Biochemist: Which surface of this bacterial ABM domain-containing protein does our minibinder cover?

The target sequence is MNLLRVVRMTFEEKHIQDFINNFEENKQKIRHFEGCKHLELWQDAHNPCIFLTYSHWESEEKLNEYRKSELFGKVWKKTKPLFSEKAVAFSSFQKTLVE

The 94-residue starting binder is SEEDRARIERLEFELRNRVLDTAAGMRRRAEALGLPFSIDIDAYQEDEAGKRELFSDMRAAARRLGDEEALRSIRRLVALAAVLREAVERAARR

Here is the predicted structure of the unmutated complex.
Amino acid sequence: MNLLRVVRMTFEEKHIQDFINNFEENKQKIRHFEGCKHLELWQDAHNPCIFLTYSHWESEEKLNEYRKSELFGKVWKKTKPLFSEKAVAFSSFQKTLVE
Amino acid sequence: SEEDRARIERLEFELRNRVLDTAAGMRRRAEALGLPFSIDIDAYQEDEAGKRELFSDMRAAARRLGDEEALRSIRRLVALAAVLREAVERAARR
């Protein structure tokens, strides 16, 4: 069963472009990391400083291999100092799909 | 210094990876027992207070699961976090 991962990040306004550049630079490496099935970046509809990544992973094990990787480490190290508040992060399984 | 910063980065990487491994083991045990488990390192602050909260929650979860291996691993995580804290303090003095 695929794992759904959400990470919500809030940035200082002056750091938004740095975050976007970092994501654009790395998005293909993340999307093609083993076990990644889907990757989106969302910006909050009302607060332009809030961004969310939404991703699908084959399993929690595959997500954790990404989270333990040098790729993740370098991306997160460049991203975390740009926050204006702590990230919110969680994982879920799709319980029901309504078509 | 660059060497101090490199050591801190390696310790941070190691601590994070070990927390992820310990939590994954506890989640598998919780699933096998039909019990809830909701600890996610990325939802905790990375400062000293956040680490204390994380480890406290992990210990409580391990006890509820009867997971002795997790309890042993958590003691090692606390020790590693102390080594990291000392490295950060040492670098700040230099």

Structural biologist: A largely basic one. The binder's first helix lies along the target's helical stretch from Glu60 to Lys77, and the following loop reaches target Arg5, Arg67, Lys80 and Lys86. All the structures and outcomes we discuss come from computation, not measurement. Each variant is compared with its parent, the best design so far.

Biochemist: Binder Glu9 forms a salt bridge with target Lys77, and binder Asp40 with target Arg5 and Arg67. Would binding be better or worse after Glu9Lys and Asp40Asn?

Structural biologist: Far worse, by prediction. No reliable bound arrangement emerges, but putting lysine beside lysine and removing the arginines' acidic partner could both hurt.

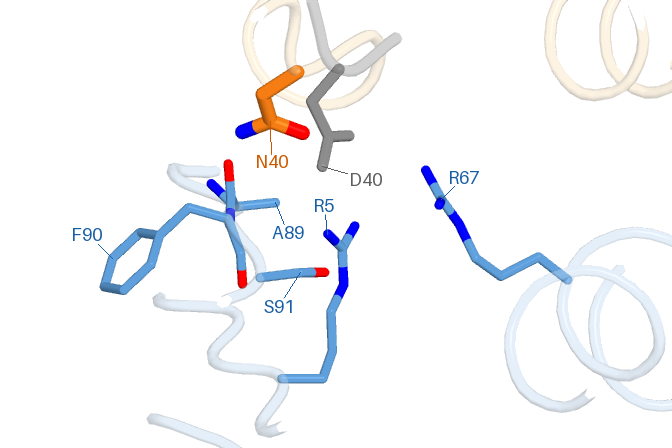
Asp40Asn, overlaid on the parent's pose near target Arg5, Arg67 and Ala89, with the old side chain gray, the new orange and target residues blue. Throughout, dashed lines are the polar contacts of just the one model drawn; the description keeps to bonds found in a majority of the models.

Biochemist: Binder Ala24 grazes target Asn64, while binder Asp42 pairs with target Arg5 and Arg67. True or false: Ala24Ser with Asp42Ala would cost some binding.

Structural biologist: True, predicted binding drops. The binder's placement is uncertain, though alanine presumably surrenders the salt bridges and offers little in exchange.

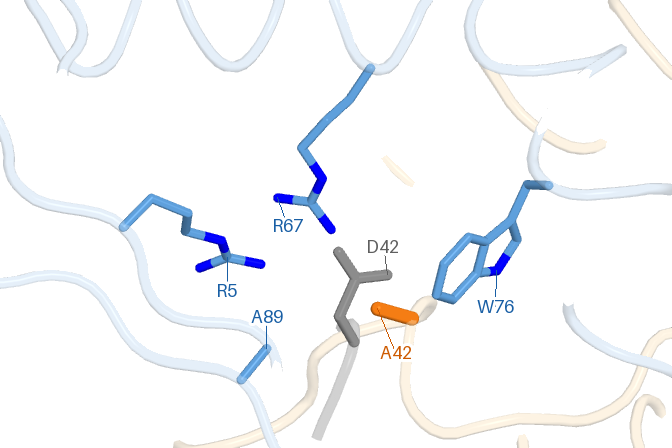
Asp42Ala beside target Arg5, Arg67, Trp76 and Ala89.

Biochemist: The binder's own Arg5 has no consistent contact, and its Asn17 rests against target Lys68. Could Arg5Thr with Asn17Tyr boost affinity?

Structural biologist: No, it is expected to reduce it. Tyrosine may be too bulky there, but I have no trustworthy pose to judge from.

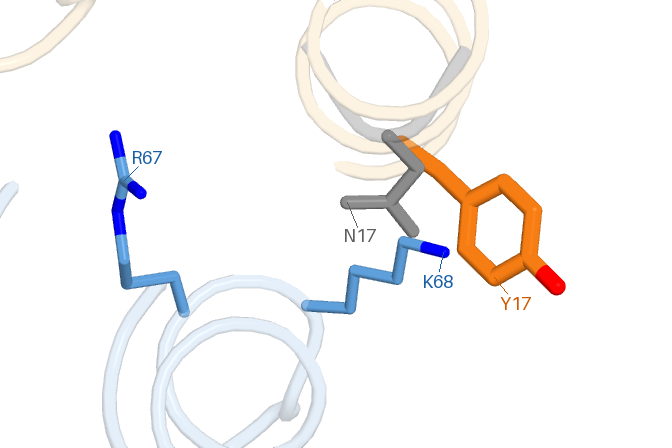
Asn17Tyr beside target Arg67 and Lys68.

Biochemist: Binder Phe13 leans on target Lys68, and binder Arg27 pairs with target Glu60. Is binding enhanced by Phe13Met with Arg27Asp?

Structural biologist: No, diminished in the prediction. The new contacts are unresolved, although aspartate facing the target's glutamate could turn attraction into repulsion.

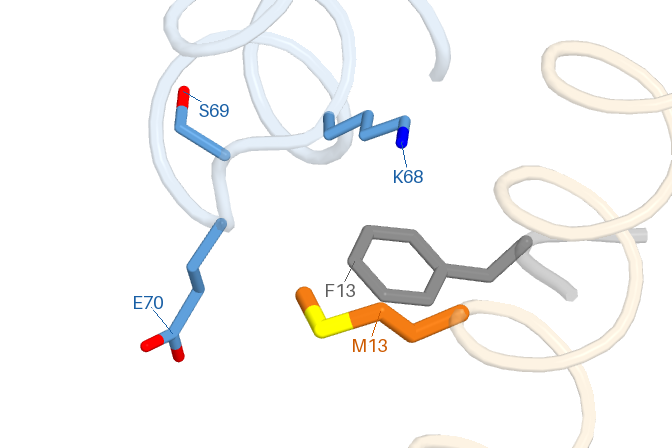
Phe13Met beside target Lys68, Ser69 and Glu70.

Biochemist: Take binder Asn17, against target Lys68, together with binder Asp40, at the target's arginines. Better or worse after Asn17Tyr and Asp40Glu?

Structural biologist: Worse, apparently, and the model cannot place the binder with confidence. Glutamate keeps the charge, so its extra length, the tyrosine, or both may be responsible.

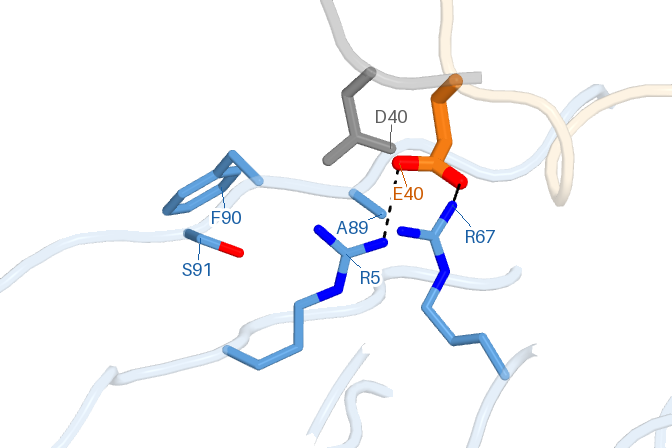
Asp40Glu beside target Arg5, Arg67 and Ala89.

Biochemist: Binder Asn17 and Arg27 meet target Lys68 and Glu60, respectively. True or false: Asn17Phe with Arg27Phe would cost binding.

Structural biologist: True, the predicted loss is large. No dependable pose results, but phenylalanine cannot supply the hydrogen bonds or charge that these polar partners probably favor.

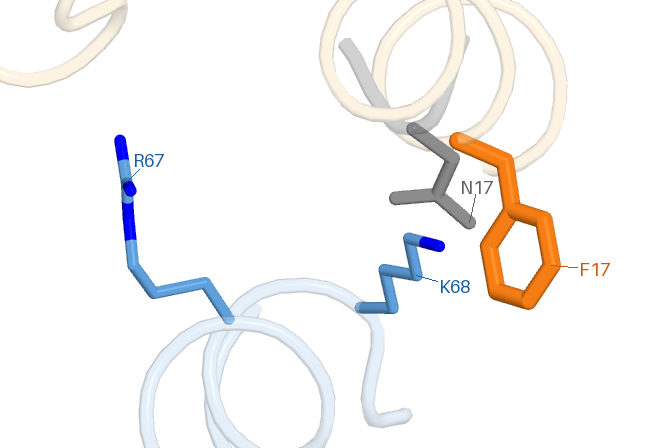
Asn17Phe beside target Arg67 and Lys68.

Biochemist: Binder Glu9 pairs with target Lys77, and Ala43 in the binder's loop only brushes target Lys86 and Ala89. Could Glu9Trp with Ala43Asn boost affinity?

Structural biologist: Yes, the predicted boost is large, and this variant becomes the parent. Trp9 lies against target Gly73 and Lys77. Asn43 hydrogen-bonds to the backbone of target Ala89 and, through its own backbone, to target Lys86. Those bonds plausibly anchor the loop, though either replacement could carry the gain.

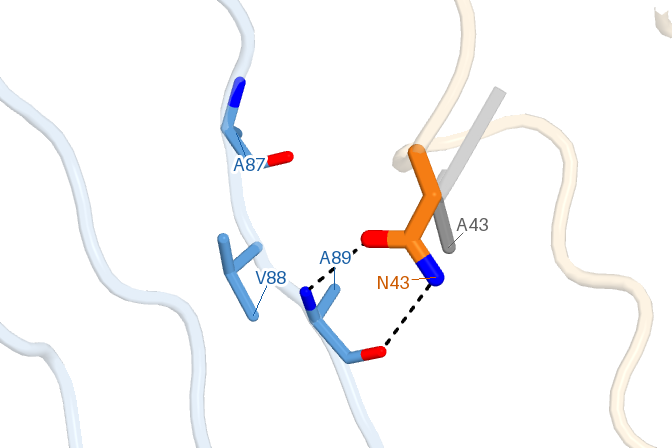
Ala43Asn beside target Ala87, Val88 and Ala89.

Biochemist: Binder Trp9 now covers target Gly73 and Lys77, while binder Arg16 touches target Phe72, near the like-charged Arg67. Is binding enhanced by Trp9Gln with Arg16Gln?

Structural biologist: No, computed binding is diminished. Gln9 still meets target Lys77, but Gln16 hardly reaches its neighbors. Binder Asp40 also loses its salt bridges, and binder Asn43 its bond to target Ala89, suggesting that changes on the helix can unsettle the loop.

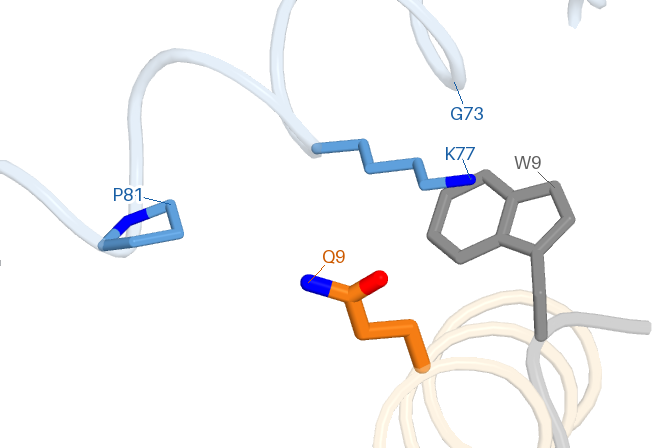
Trp9Gln beside target Gly73, Lys77 and Pro81.

Biochemist: Binder Trp9 sits on target Gly73 and Lys77, and binder Leu20 on target Arg67 and Lys68. Would binding be better or worse after Trp9Asp and Leu20Val?

Structural biologist: Better, as modelled, so both carry forward. Asp9 and nearby binder Glu12 form salt bridges with target Lys77. Val20 keeps leucine's partners and adds target Asn64, while the backbone of binder Tyr44 bonds to target Lys80. Charge pairing and a compact side chain may together seat the helix better.

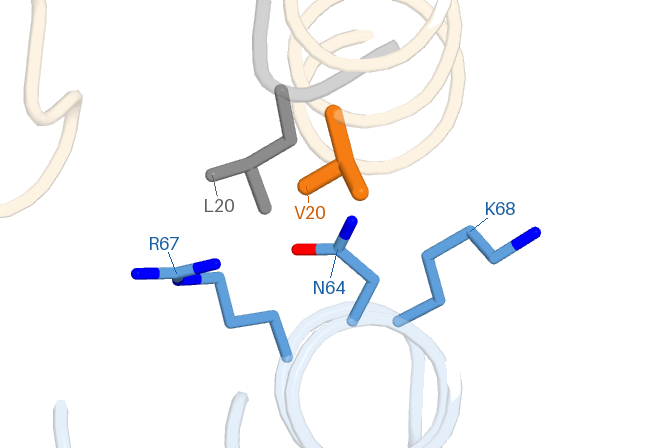
Leu20Val beside target Asn64, Arg67 and Lys68.

Biochemist: Binder Val19 makes no lasting contact, whereas binder Asn43 bonds to target Lys86 and Ala89. True or false: Val19Thr with Asn43Tyr would cost binding.

Structural biologist: True, some predicted binding is lost. Thr19 stays out of the interface. Tyr43 rests on target Lys86 and Val88 without the hydrogen bonds, probably a poor trade, and binder Arg27 loses its salt bridge to target Glu60.

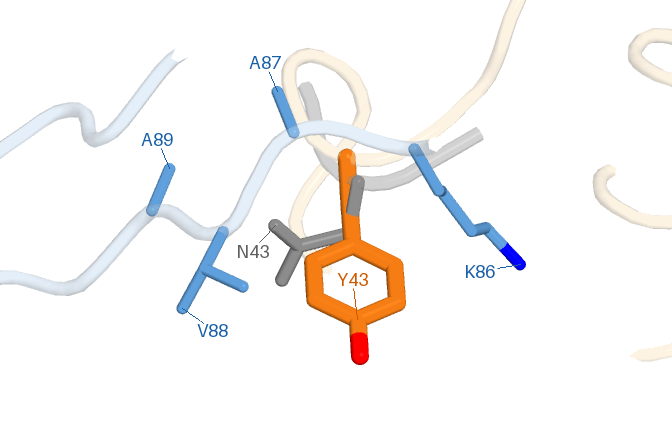
Asn43Tyr beside target Lys86, Val88 and Ala89.

Biochemist: Binder Phe13 contacts target Lys68 and Glu70, and binder Asp40 holds target Arg5 and Arg67 while touching Ala89. Could Phe13Arg with Asp40Leu boost affinity?

Structural biologist: No, expected affinity falls sharply. Arg13 only skims the old partners, Leu40 scarcely meets target Val88, Ala89 and Phe90, and binder Asn43 loses its bond to target Lys86. The variant seems to give up both packing and salt bridges for little return.

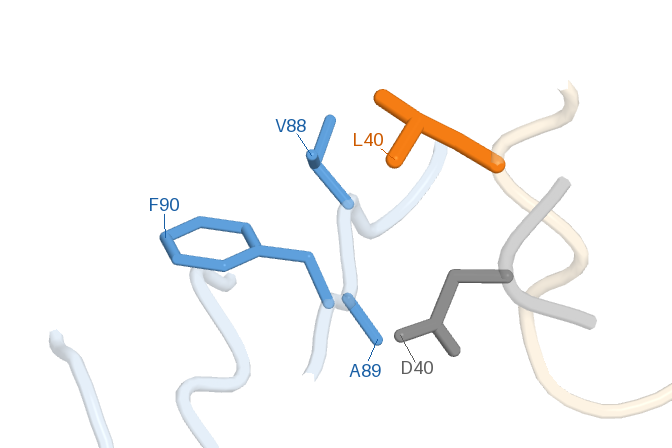
Asp40Leu near target Val88, Ala89 and Phe90, with the parent overlaid on the new pose.

Biochemist: Binder Arg16 lies against target Phe72, and binder Glu46 pairs with target Lys80. Is binding enhanced by Arg16Pro with Glu46Asp?

Structural biologist: No, greatly diminished in the prediction. Asp46 keeps the salt bridge, but Pro16 has no stable contact, and the links from binder Asp9 to target Lys77 and binder Asn43 to target Lys86 disappear. I suspect proline, which lacks the backbone amide hydrogen a helix needs.

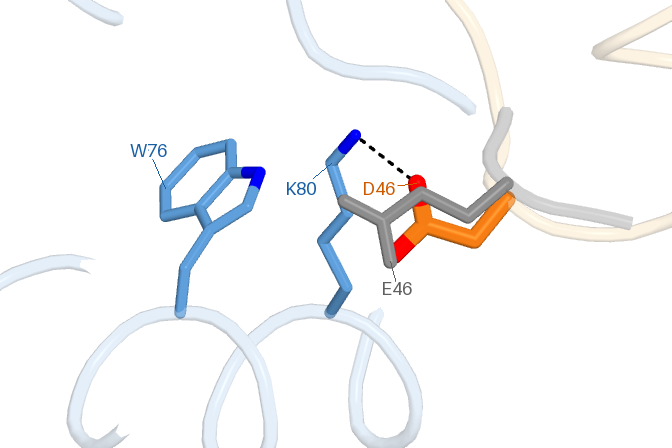
Glu46Asp beside target Trp76 and Lys80.

Biochemist: Binder Asp40 bridges target Arg5 and Arg67, and Glu53, on the binder's second helix, pairs with target Lys86. Better or worse after Asp40Gln and Glu53Asp?

Structural biologist: Worse, the prediction suggests. Gln40 merely brushes target Arg5 and Ala89 through Ser91, Asp53 loses contact, and binder Tyr44 no longer bonds to target Lys80. One replacement probably lacks the necessary charge, the other the reach.

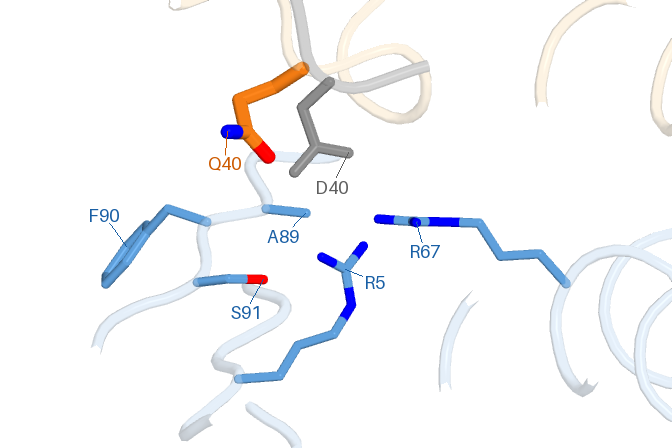
Asp40Gln beside target Arg5, Arg67 and Ala89 through Ser91.

Biochemist: Binder Asp21 pairs with target Lys68, and binder Asp42 with target Arg5 and Arg67. True or false: Asp21Lys with Asp42Glu would cost binding.

Structural biologist: True, computed binding weakens. Glu42 keeps both salt bridges and reaches target Phe72 and Trp76, but Lys21 disengages and binder Asn43 loses its bond to target Lys86. Reversing the charge opposite target Lys68 may outweigh the added packing.

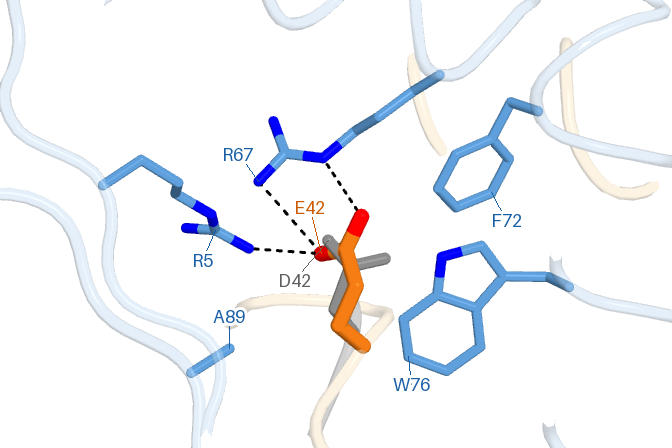
Asp42Glu beside target Arg5, Arg67, Phe72 and Trp76.

Biochemist: Binder Val20 nestles against target Asn64, Arg67 and Lys68, and binder Glu46 pairs with target Lys80. Could Val20Phe with Glu46Trp boost affinity?

Structural biologist: No, a large reduction is predicted. Both rings keep the old neighbors, but Trp46 cannot form the salt bridge, and binder Arg27 parts from target Glu60. The extra bulk may shift the binder, and some new packing along the loop apparently fails to compensate.

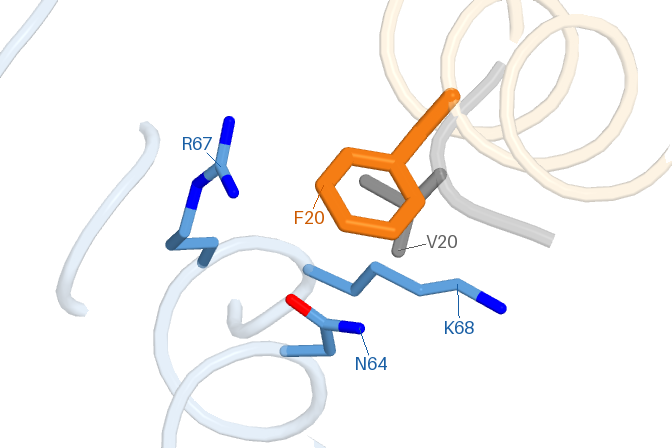
Val20Phe beside target Asn64, Arg67 and Lys68.

Biochemist: Binder Asp42 bridges target Arg5 and Arg67, and binder Asn43 bonds to target Lys86 and Ala89. Is binding enhanced by Asp42Leu with Asn43Gln?

Structural biologist: Yes, greatly enhanced in the prediction, making this the parent. Leu42 exchanges the salt bridges for contact with target Val7, Phe72 and Trp76. Gln43 keeps the bond to target Ala89 and lies against Val88, while binder Ile41 engages target Phe72 and Lys80. Leucine plausibly buries a hydrophobic patch that alanine is too small, and glutamate too polar, to suit, although its contribution cannot be separated from glutamine's.

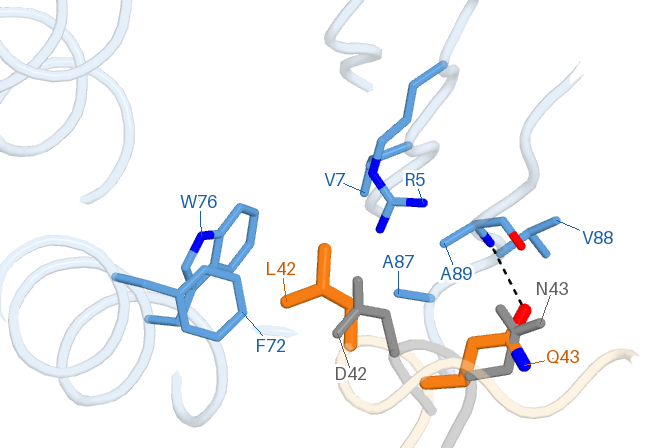
Asp42Leu and Asn43Gln beside target Val7, Phe72, Trp76, Val88 and Ala89.

Biochemist: Binder Arg16 now bonds to the backbone of target Arg67 and Ser69 and touches Phe72, while binder Asp40 still pairs with the target's arginines. Better or worse after Arg16Thr and Asp40Arg?

Structural biologist: Far worse, as computed, with no convincing placement. Threonine is probably too short for those backbone bonds, and Arg40 would bring positive charge to an already positive site.

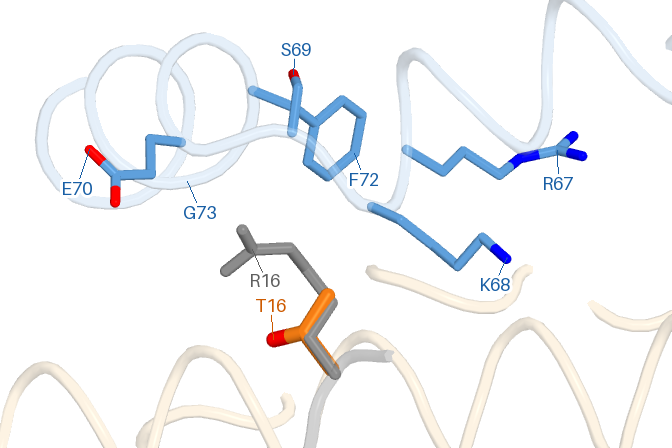
Arg16Thr, overlaid on the parent's pose near target Arg67, Ser69 and Phe72.

Biochemist: Which design ranks highest overall?

Structural biologist: The one carrying Glu9Asp, Leu20Val, Asp42Leu and Ala43Gln relative to the start. It is predicted to bind far better, with a confidently modelled interface.

Its sequence is SEEDRARIDRLEFELRNRVVDTAAGMRRRAEALGLPFSIDILQYQEDEAGKRELFSDMRAAARRLGDEEALRSIRRLVALAAVLREAVERAARR

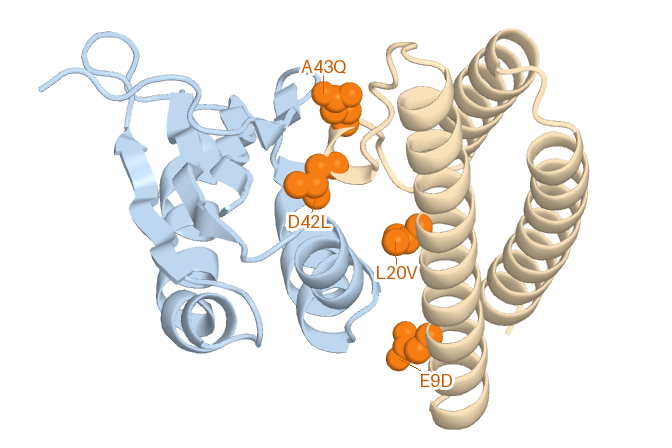
The whole final complex, with the target pale blue, the binder pale orange and side chains that differ from the start as orange spheres.

Biochemist: So what does this target want from a binder?

Structural biologist: The predictions favor acidic side chains around a hydrophobic contact, though paired replacements make each position's role an inference. In the binder's loop, that means aspartate at 40 for target Arg5 and Arg67, leucine at 42 for target Val7, Phe72 and Trp76, and an amide at 43 for the backbone of target Ala89. Glutamates at binder positions 46 and 53 meet target Lys80 and Lys86.

Along the binder's first helix, they favor acids at 9 and 12 for target Lys77, an acid at 21 for target Lys68, phenylalanine at 13 and compact valine at 20. Arginine suits 16, where it reaches the target's backbone, and 27, opposite target Glu60.

They disfavor aromatic bulk at binder positions 17, 20 and 43, proline within the helix, and charges that match their target neighbors. Every variant that replaces binder Asp40 ranks lower, even with glutamate. Giving up a salt bridge looks worthwhile only when good packing or hydrogen bonds come in exchange.